The target is the bacterial enzyme formamidopyrimidine-DNA glycosylase: MPELPEVEIFKRYLDATSLHQRIDDVDVRNTYILKETSARELARRLKGRRFESSRRYGKHLFVRADGELWLRLHFGMTGSLQYFKNDEQAPRYARVLFVFANNHRLAFDDQRQFGQIGLLKDVDEFLKERELGPDALDLGLGEFRKILEKHRGAVKSILMNQRIISGIGNIYADEILFRARMHPSTEIARLNDKALTKLFRATHYVLERAITARADTNQIPRSWLLPHRGKGGKCPRCGRGLKSATIGGRTAWFCPHCQKRTSRS

The starting binder is a nanobody, numbered sequentially along its chain: QVQLQESGGGLVQAGGSLRLSCAASGSLSTNSYMTWYRQAPGKQREWVATMSYGGDTEYASSVEGRFTLSRDNAKNTVYLQMNSLKPEDTAVYYCNLKQLFSSYWGQGTQVTVSS

The two are predicted to dock like this:
Amino acid sequence: MPELPEVEIFKRYLDATSLHQRIDDVDVRNTYILKETSARELARRLKGRRFESSRRYGKHLFVRADGELWLRLHFGMTGSLQYFKNDEQAPRYARVLFVFANNHRLAFDDQRQFGQIGLLKDVDEFLKERELGPDALDLGLGEFRKILEKHRGAVKSILMNQRIISGIGNIYADEILFRARMHPSTEIARLNDKALTKLFRATHYVLERAITARADTNQIPRSWLLPHRGKGGKCPRCGRGLKSATIGGRTAWFCPHCQKRTSRS
Amino acid sequence: QVQLQESGGGLVQAGGSLRLSCAASGSLSTNSYMTWYRQAPGKQREWVATMSYGGDTEYASSVEGRFTLSRDNAKNTVYLQMNSLKPEDTAVYYCNLKQLFSSYWGQGTQVTVSS
Repeated sequence: MPELPEVEIFKRYLDATSLHQRIDDVDVRNTYILKETSARELARRLKGRRFESSRRYGKHLFVRADGELWLRLHFGMTGSLQYFKNDEQAPRYARVLFVFANNHRLAFDDQRQFGQIGLLKDVDEFLKERELGPDALDLGLGEFRKILEKHRGAVKSILMNQRIISGIGNIYADEILFRARMHPSTEIARLNDKALTKLFRATHYVLERAITARADTNQIPRSWLLPHRGKGGKCPRCGRGLKSATIGGRTAWFCPHCQKRTSRS
Repeated sequence: QVQLQESGGGLVQAGGSLRLSCAASGSLSTNSYMTWYRQAPGKQREWVATMSYGGDTEYASSVEGRFTLSRDNAKNTVYLQMNSLKPEDTAVYYCNLKQLFSSYWGQGTQVTVSS
């Protein structure tokens, strides 16, 4: 599932390939992922326009066509972008294609169709309506502390809650907690200011480094938890076997030696 | 470049079991998906099961409860354990790796379930 780092990479890919190109057509091959719009409306509103800029907020990518028209993309589980020449084969699961005047197309490819494509006039109104928390990379330490001090529950569940902090999902929550040396079930209300500072620094480090690693090599450092996730995986720090648990309906992976469970308050 | 090698296909009687393997060479990304598809003669290729790099699994309703995905991280290999096989499961089974900007296919392995 694309999380903040992957959506940032898609933003940069779109910015590098698909800005300032006249849209000649919108080829909608399946309408299931269209939200609050139709194939006809999408094509009518975008034809003759150009994508001018883009904005990521959490796991959402917004693309400005003209001053008051925005395309919204959410990548779901299997969503991706592919830019290609008109004479090349479209991706197998292309659901919507933007046909540009320069003989190229941008496909939204989505095998499982959990993605979303919509049109809107005001990004900030959308963010308020959906009650999205602040973007995980745009938070300062003071704001991070303030937001987290208001909540109760497992630290992993709080990090993944898009209404509290936007952009962190299952994969990077585990990585953040591995770096912070925190058990995923740790009660967030029990974190003091020092622990909250450690969690904040781990959050920014992991998300920023993930963006850089994915942009350069499409690889994650071998010192991270992520390359070792799964049955039989070993902690890259101490060499002990990784453990799994279900937290908030999702599988968490962690090192039981490095990420000890707090036994009392 | 990624290469996929499938193995474990064959002939089996209805009610039997097979285990398919899909081994990937090369580096996997954090948002990689290893997916099994199948194609019966004269039909379109259909989705069977997916495992994300993070270990999350999902199954088509026609196989849920009978098929199980697992993986070996050291070998970059995903396994499809197929139990309680039916003649309707007869197909060429294809492995797919979906990365952030690329997709790779195996050559397929034949599964034949006799009644």

All the structures here, and every gain, loss or tie in binding, are computed estimates rather than measurements.

## S29P

The first mutant changed the binder's S29, in CDR1, which hydrogen-bonded to the target's R214 and lay against N218. The short version for S29P: likely no change in binding. Proline gave up the hydrogen bond and rested on the target's T217 instead, which suggests the bond was dispensable. The starting design remained the parent, the best design so far.

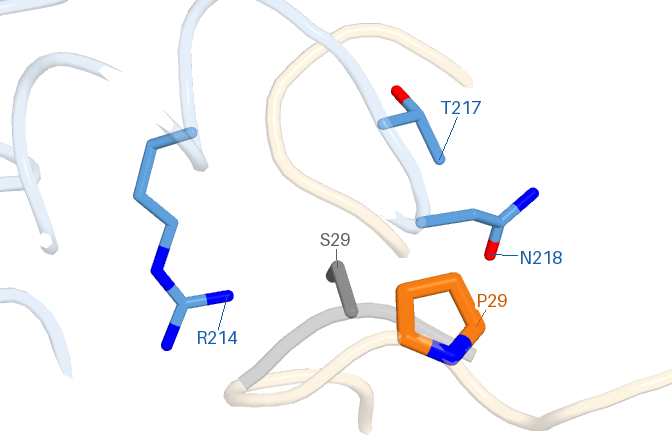
S29P with the target's R214, T217 and N218; close-ups show old side chains in gray, new ones in orange and target residues in blue. Dashes in these pictures mark polar contacts in a single prediction; the description keeps to bonds found in a majority of the models.

## S27N/T50L/E58R

In CDR1, S27 hydrogen-bonded to the target's Q219. In CDR2, T50 had no consistent partner and E58 formed a salt bridge with the target's R112. Following S27N/T50L/E58R, the binder was predicted to hold on about as tightly as the parent, which stayed in place.

N27 still touched Q219 without the hydrogen bond, L50 grazed the target's T78 and Q111, and R58 lay against its M77. The salt bridge seemed expendable, although the substitutions could have offset one another.

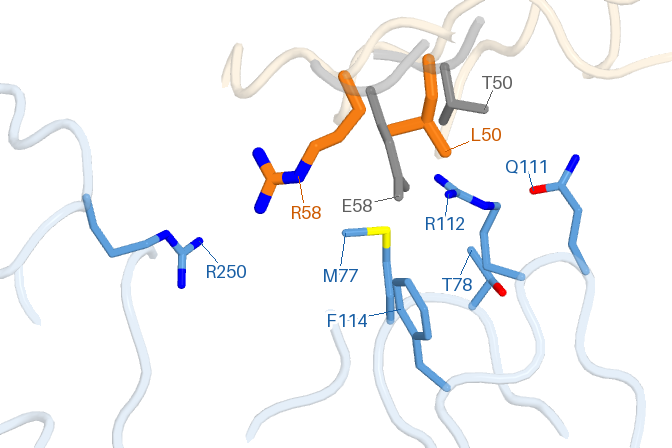
E58R and T50L with the target's M77, T78, Q111, R112, F114 and R250.

## F101Q

F101, in CDR3, sat against I9, F10 and Y13, a hydrophobic patch on a target helix. By the model's reckoning, F101Q was a far weaker binder than the parent, and it was dropped. No reliable pose emerged. A polar amide is probably a poor substitute for an aromatic ring on such a greasy surface.

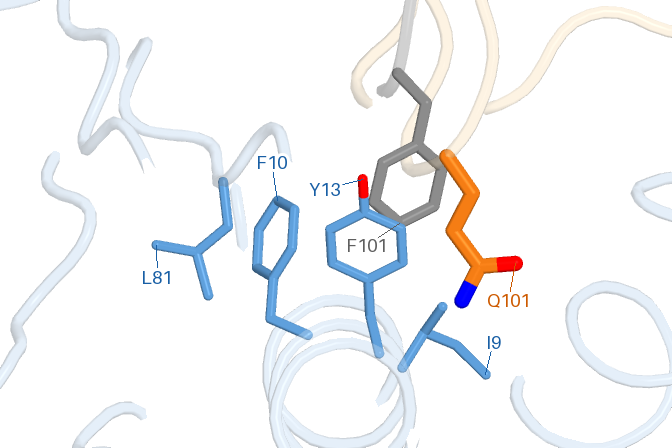
F101Q with the target's I9, F10, Y13 and L81.

## T30I

T30, in CDR1, hydrogen-bonded to the target's R214 and touched I220 and L226. When T30I was applied, predicted binding went up, and this mutant became the parent.

Isoleucine might be expected to suit those nonpolar neighbors, but I30 made no lasting contact in this pose. Elsewhere, the binder's Y33 picked up the target's T78. These contacts do not really explain the gain.

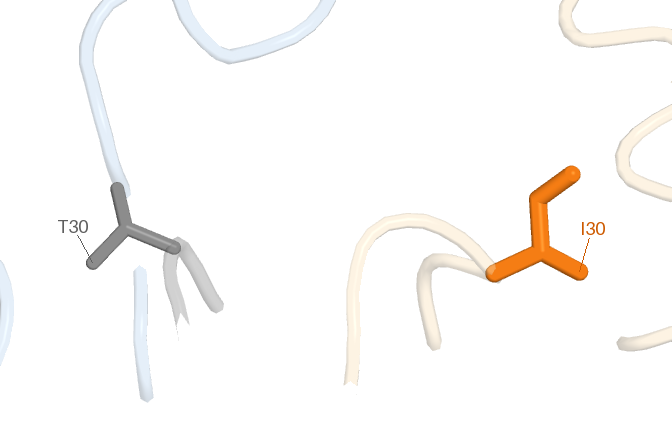
T30I, with the old binder laid onto the new pose and no target residue near enough to draw.

## K98V

K98, in CDR3, reached two target strand residues, hydrogen-bonding to S80 and forming a salt bridge with D109. Grafting K98V onto the parent greatly loosened its predicted grip, so lysine stayed. The mutant had no dependable pose. Short, uncharged valine could supply neither interaction, a likely reason for the loss.

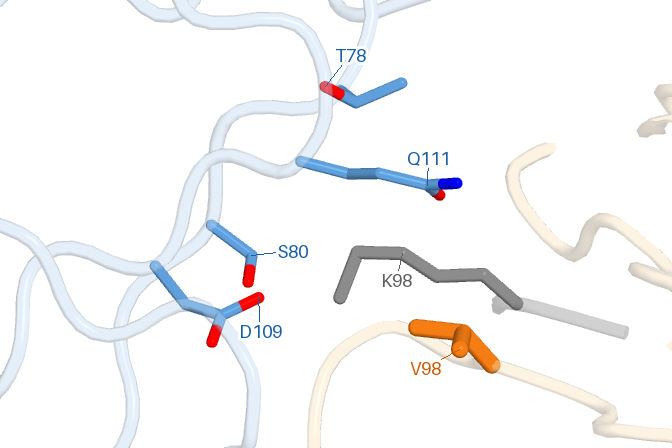
K98V with the target's T78, S80, D109 and Q111.

## D56T

D56, in CDR2, only brushed the target's N170 and T251 in this parent. For predicted binding, D56T was very harmful and was discarded. The model could not place the binder with confidence. Such light contacts hardly explain that, but D56 had paired with the target's R250 in the starting design, so its negative charge may have mattered.

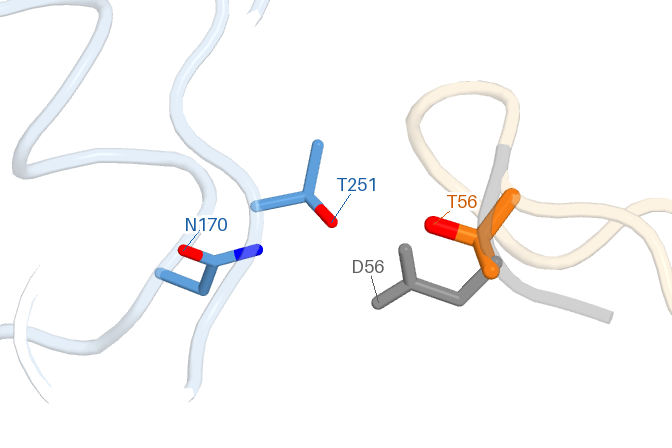
D56T with the target's N170 and T251.

## G54S

Nearby in CDR2, G54 hydrogen-bonded through its backbone to the target's R229. The short version for G54S: likely much worse binding, so glycine stayed.

Serine kept that bond and added contact with the target's I171, while the binder's Y33 bonded to the backbone of the target's M1 and M77. Nothing there accounts for the drop. Perhaps the loop needed backbone angles that glycine adopts most easily.

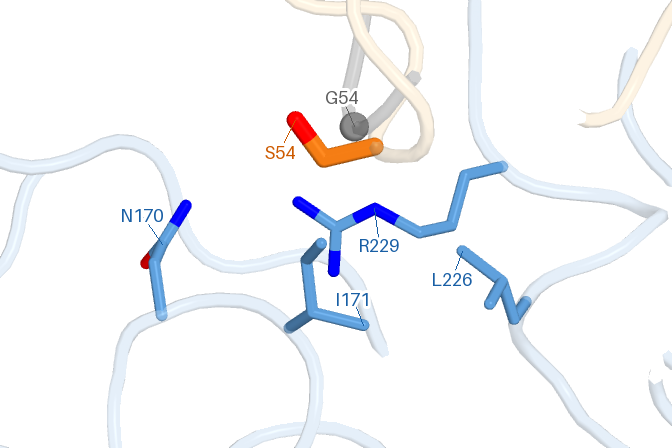
G54S with the target's N170, I171, L226 and R229.

## F101L

This mutant returned to F101 and its contacts with the target's I9, F10 and Y13. Following F101L, the binder was expected to bind less tightly than the parent, and it was set aside.

Leucine held F10 and Y13 but lost I9, and a new salt bridge from the binder's D56 to the target's R229 did not compensate. The penalty was milder than with glutamine, suggesting that the patch rewards both hydrophobicity and the breadth of a ring.

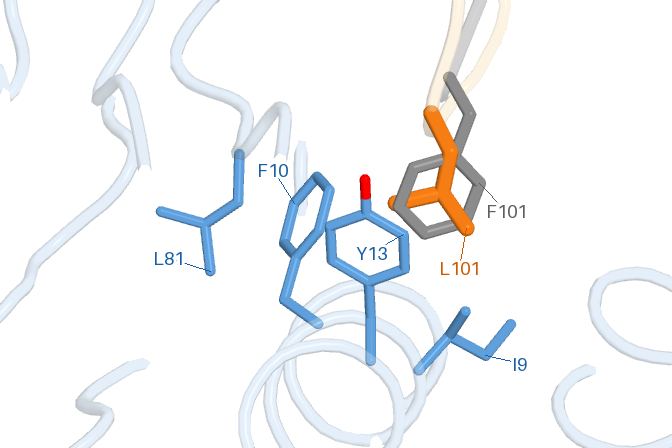
F101L with the target's I9, F10, Y13 and L81.

## D56S

Here serine replaced D56, with its faint contacts to the target's N170 and T251. By the model's reckoning, D56S bound far more weakly than the parent, and it went no further. As with threonine, no trustworthy pose appeared. Both substitutions removed the charge, strengthening the inference that an acid suits this spot near the target's arginines.

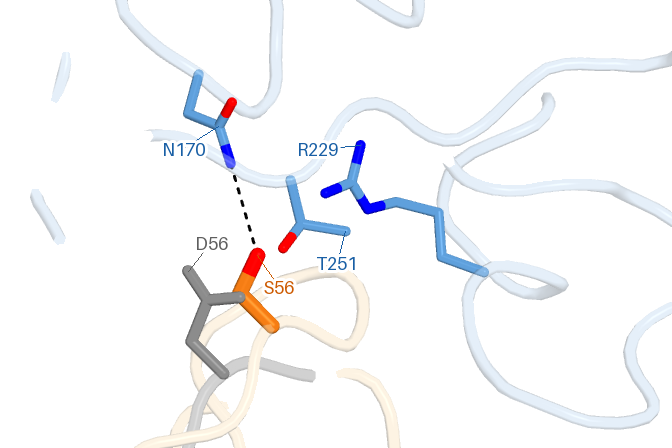
D56S with the target's N170, R229 and T251.

## N31S/Y33L/S102G

In CDR1, N31 lay against the target's P227 and hydrogen-bonded to its backbone, while Y33 touched the target's T78. S102, in CDR3, had no regular partner. With N31S/Y33L/S102G applied, predicted binding went up sharply, making this the new parent.

The pose shifted. S31 met the target's E6 and made a backbone-to-backbone hydrogen bond with M1, L33 settled against M77, and G102 remained free. The binder's S27 and L28 gained hydrogen bonds to the target's D216 and T217, respectively. Meanwhile, the binder's W47, Y53 and K98 lost their links to R112, I171 and S80, respectively.

Smaller side chains may have let CDR1 seat more closely, but no single substitution can take the credit.

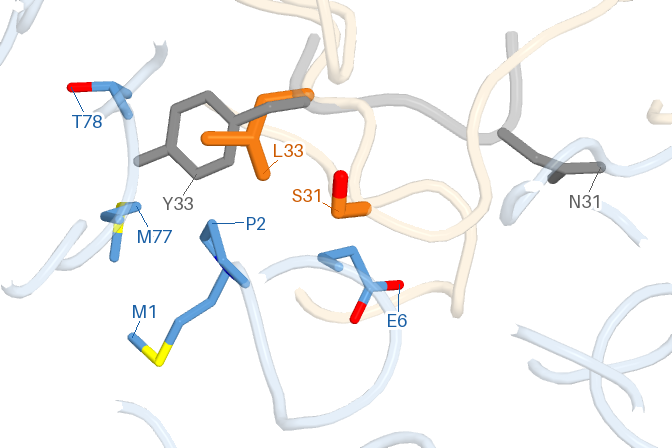
N31S and Y33L with the target's M1, P2, E6, M77 and T78, the old binder laid onto the new pose.

## S31L/L33M/N96H

S31 now engaged the target's M1 and E6, and L33 its M77, while N96 in CDR3 just skimmed the target's Q111. Grafting S31L/L33M/N96H onto the parent loosened its modelled grip considerably, and none of the three was kept.

The pose moved again. L31 lay against the target's R214, I220 and L226, M33 touched T78, and H96 found no partner. The binder's K98 regained the target's S80 and D109, but S27 and L28 lost their bonds to D216 and T217. Losing that CDR1 attachment plausibly outweighed the recovery.

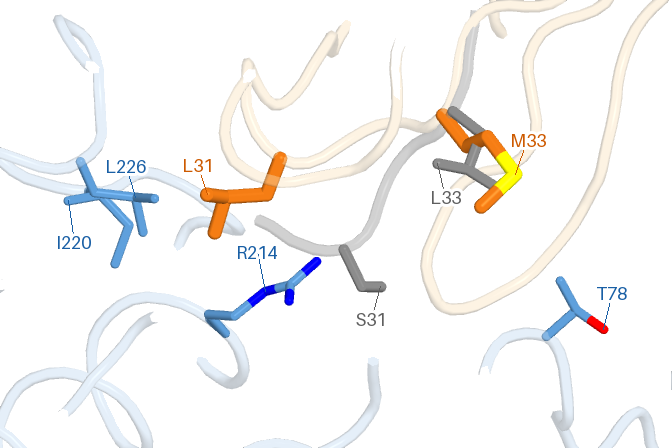
S31L and L33M with the target's T78, R214, I220 and L226, the old binder laid onto the new pose.

## L33H/G54P/E58V

These substitutions changed L33, against the target's M77; G54, backbone-bonded to R229; and E58, paired with R112. For computed binding, L33H/G54P/E58V was highly detrimental, and the parent stood.

H33 hydrogen-bonded to the backbone of the target's M1 and M77, P54 kept the R229 bond, and V58 lost its hold. The binder's K98 again recovered S80 and D109, and its W105 touched the target's Y93, but L100 lost a backbone bond to S80. Given the earlier G54S result, proline was a reasonable suspect, though its effect was not isolated.

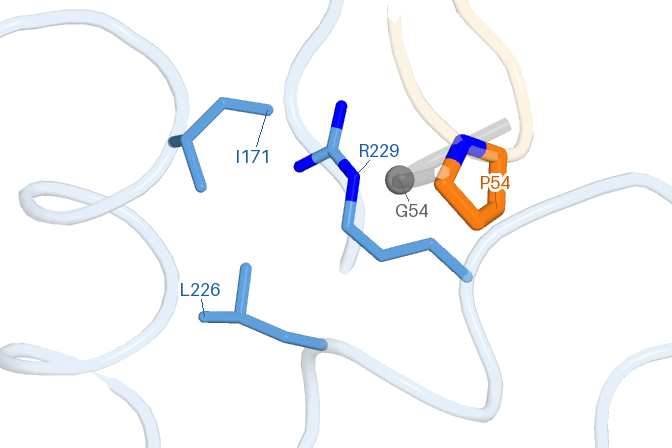
G54P with the target's I171, L226 and R229.

## S27Q

In this parent, S27 hydrogen-bonded to the target's D216 and touched N218. The short version for S27Q: likely worse binding, so serine was retained.

Glutamine found no stable contact. The binder's L28 also lost its bonds to the target's T217, and I30 came away from Y172. Y53 and K98 regained earlier contacts, to no net benefit. In this pose, the short serine probably helped pin the neighboring stretch of CDR1 to the target.

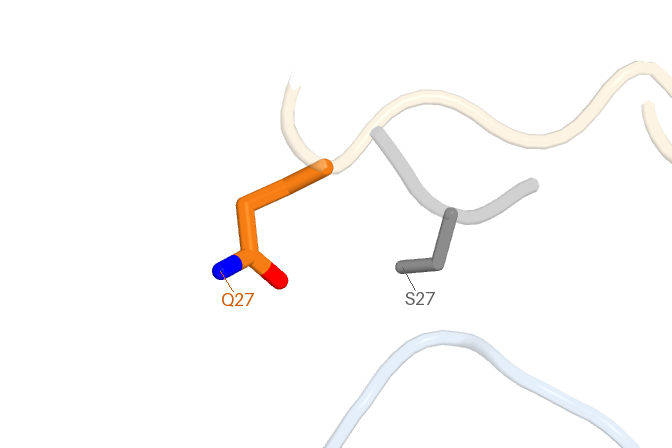
S27Q, with the old binder laid onto the new pose and no target residue within drawing range.

## L100F

L100, in CDR3, nestled against the target's E6, I9 and F10, with its backbone bonded to S80. Following L100F, the binder was predicted to bind much less tightly, and leucine stayed. No convincing pose was found. The site may be too snug for a rigid ring, even though the same helix favored one at the binder's position 101.

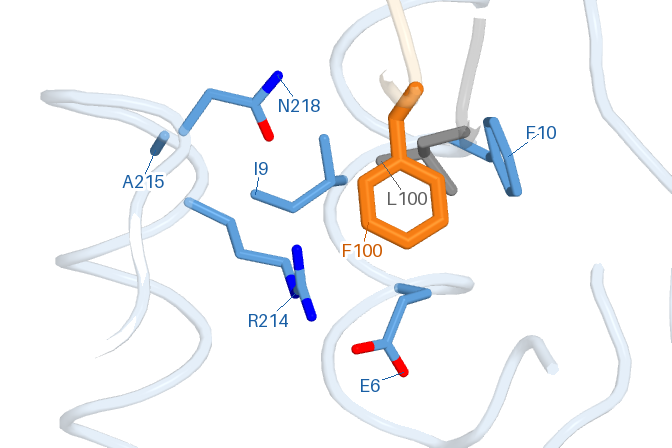
L100F with the target's E6, I9, F10, R214, A215 and N218.

## L28I/I30S/K98R

L28 hydrogen-bonded to the target's T217 through its backbone. I30 by now lay among the target's Y172, A215, I220 and L226, with a backbone bond to A215, and K98 rested against T78. By the model's reckoning, L28I/I30S/K98R was a much weaker binder than the parent, and it was not carried forward.

The backbone bonds survived at both CDR1 positions. S30 hydrogen-bonded to Y172, and R98 added a salt bridge with the target's D109 and bonds to the backbone of T78 and D109. The clearest loss was the hydrophobic packing of I30, a likely cause, though the other substitutions may have contributed.

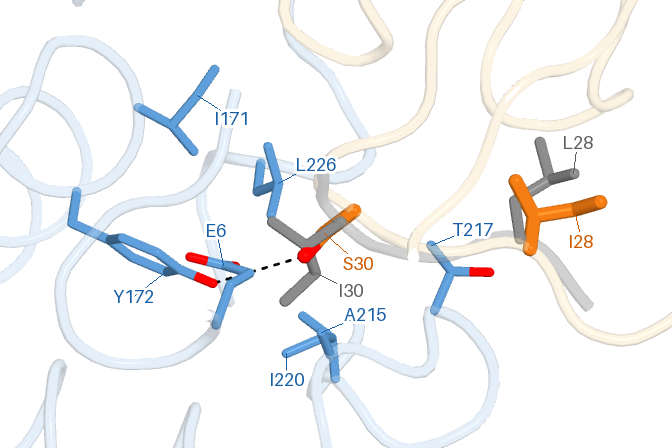
I30S and L28I with the target's E6, I171, Y172, A215, T217, I220 and L226.

## T57E

T57, in CDR2, had no persistent contact with the target. When T57E was applied, predicted binding rose, and the mutant took over as parent. Glutamate only grazed the target's K231. The gain may have come from longer-range attraction to the positively charged loop carrying R229 and K231.

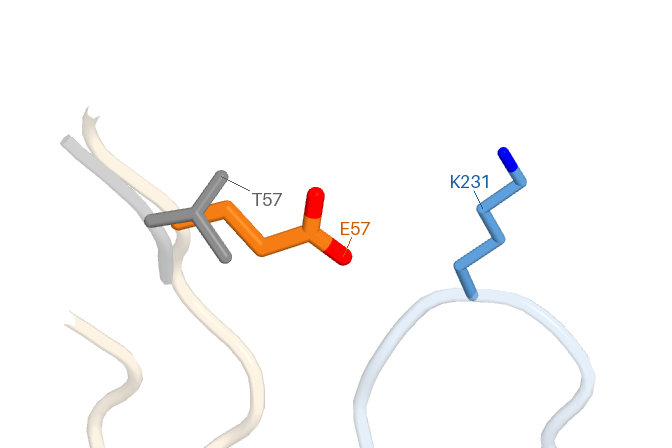
T57E with the target's K231.

## S31H

S31, in CDR1, sat against the target's E6. Grafting S31H onto the parent left its predicted grip about the same, so the parent was kept.

Histidine touched the target's M1, E3, E6 and I171, hydrogen-bonding to E3 and the M1 backbone. The binder's E57 gained a salt bridge with K231, while D56 lost a hydrogen bond to N170. There was apparently room for a larger polar residue, but the extra contacts brought no clear advantage.

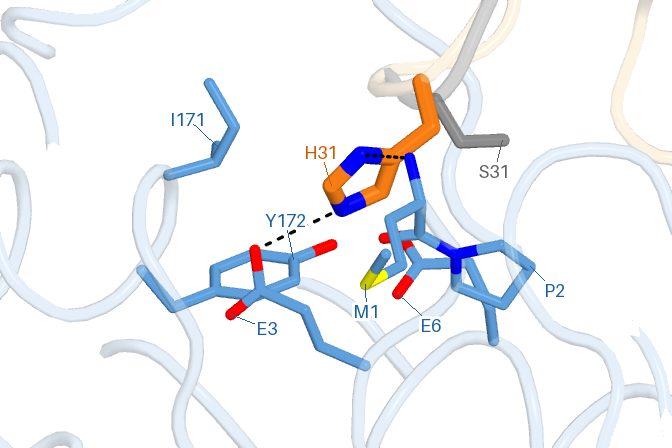
S31H with the target's M1, P2, E3, E6, I171 and Y172.

## What this target wants

The best design carried T30I/N31S/Y33L/T57E/S102G. It had a confidently modelled interface and was predicted to bind far better than the starting nanobody.

Its sequence: QVQLQESGGGLVQAGGSLRLSCAASGSLSISSLMTWYRQAPGKQREWVATMSYGGDEEYASSVEGRFTLSRDNAKNTVYLQMNSLKPEDTAVYYCNLKQLFGSYWGQGTQVTVSS

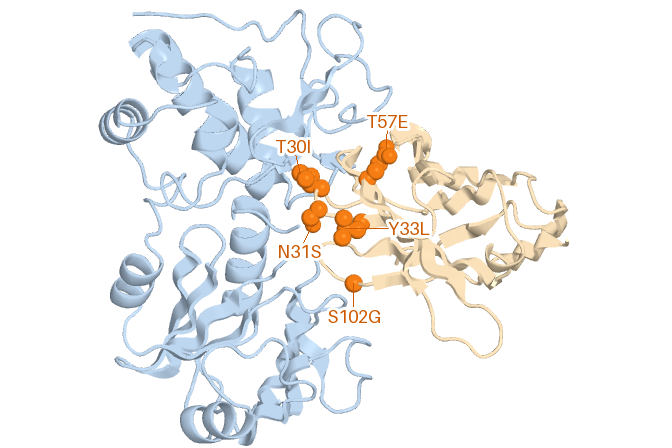
The final complex, with the target in pale blue, the binder in pale orange and side chains that differ from the start as orange spheres.

In CDR3, the predictions favor leucine at 100 and phenylalanine at 101 against the target helix bearing I9, F10 and Y13. Lysine is the safest choice at 98, although its salt bridge was absent from the final pose.

In CDR1, they favor a short hydrogen-bonding serine at 27 for the target's D216, with the backbone of 28 held against T217. Position 30 appears to want a hydrophobic side chain among the target's Y172, A215, I220 and L226. Serine or histidine suits 31, and leucine at 33, against the target's M77, belongs to the best combination.

In CDR2, they favor glycine at 54 and acids at 56 and 57, near the target's R229 and K231.

The predictions argue against a ring at 100, a smaller or polar residue at 101, valine at 98, glutamine at 27, replacing G54 and neutralizing D56. They also caution against judging a design by its new polar contacts, since several mutants gained hydrogen bonds or salt bridges and were still predicted to bind worse.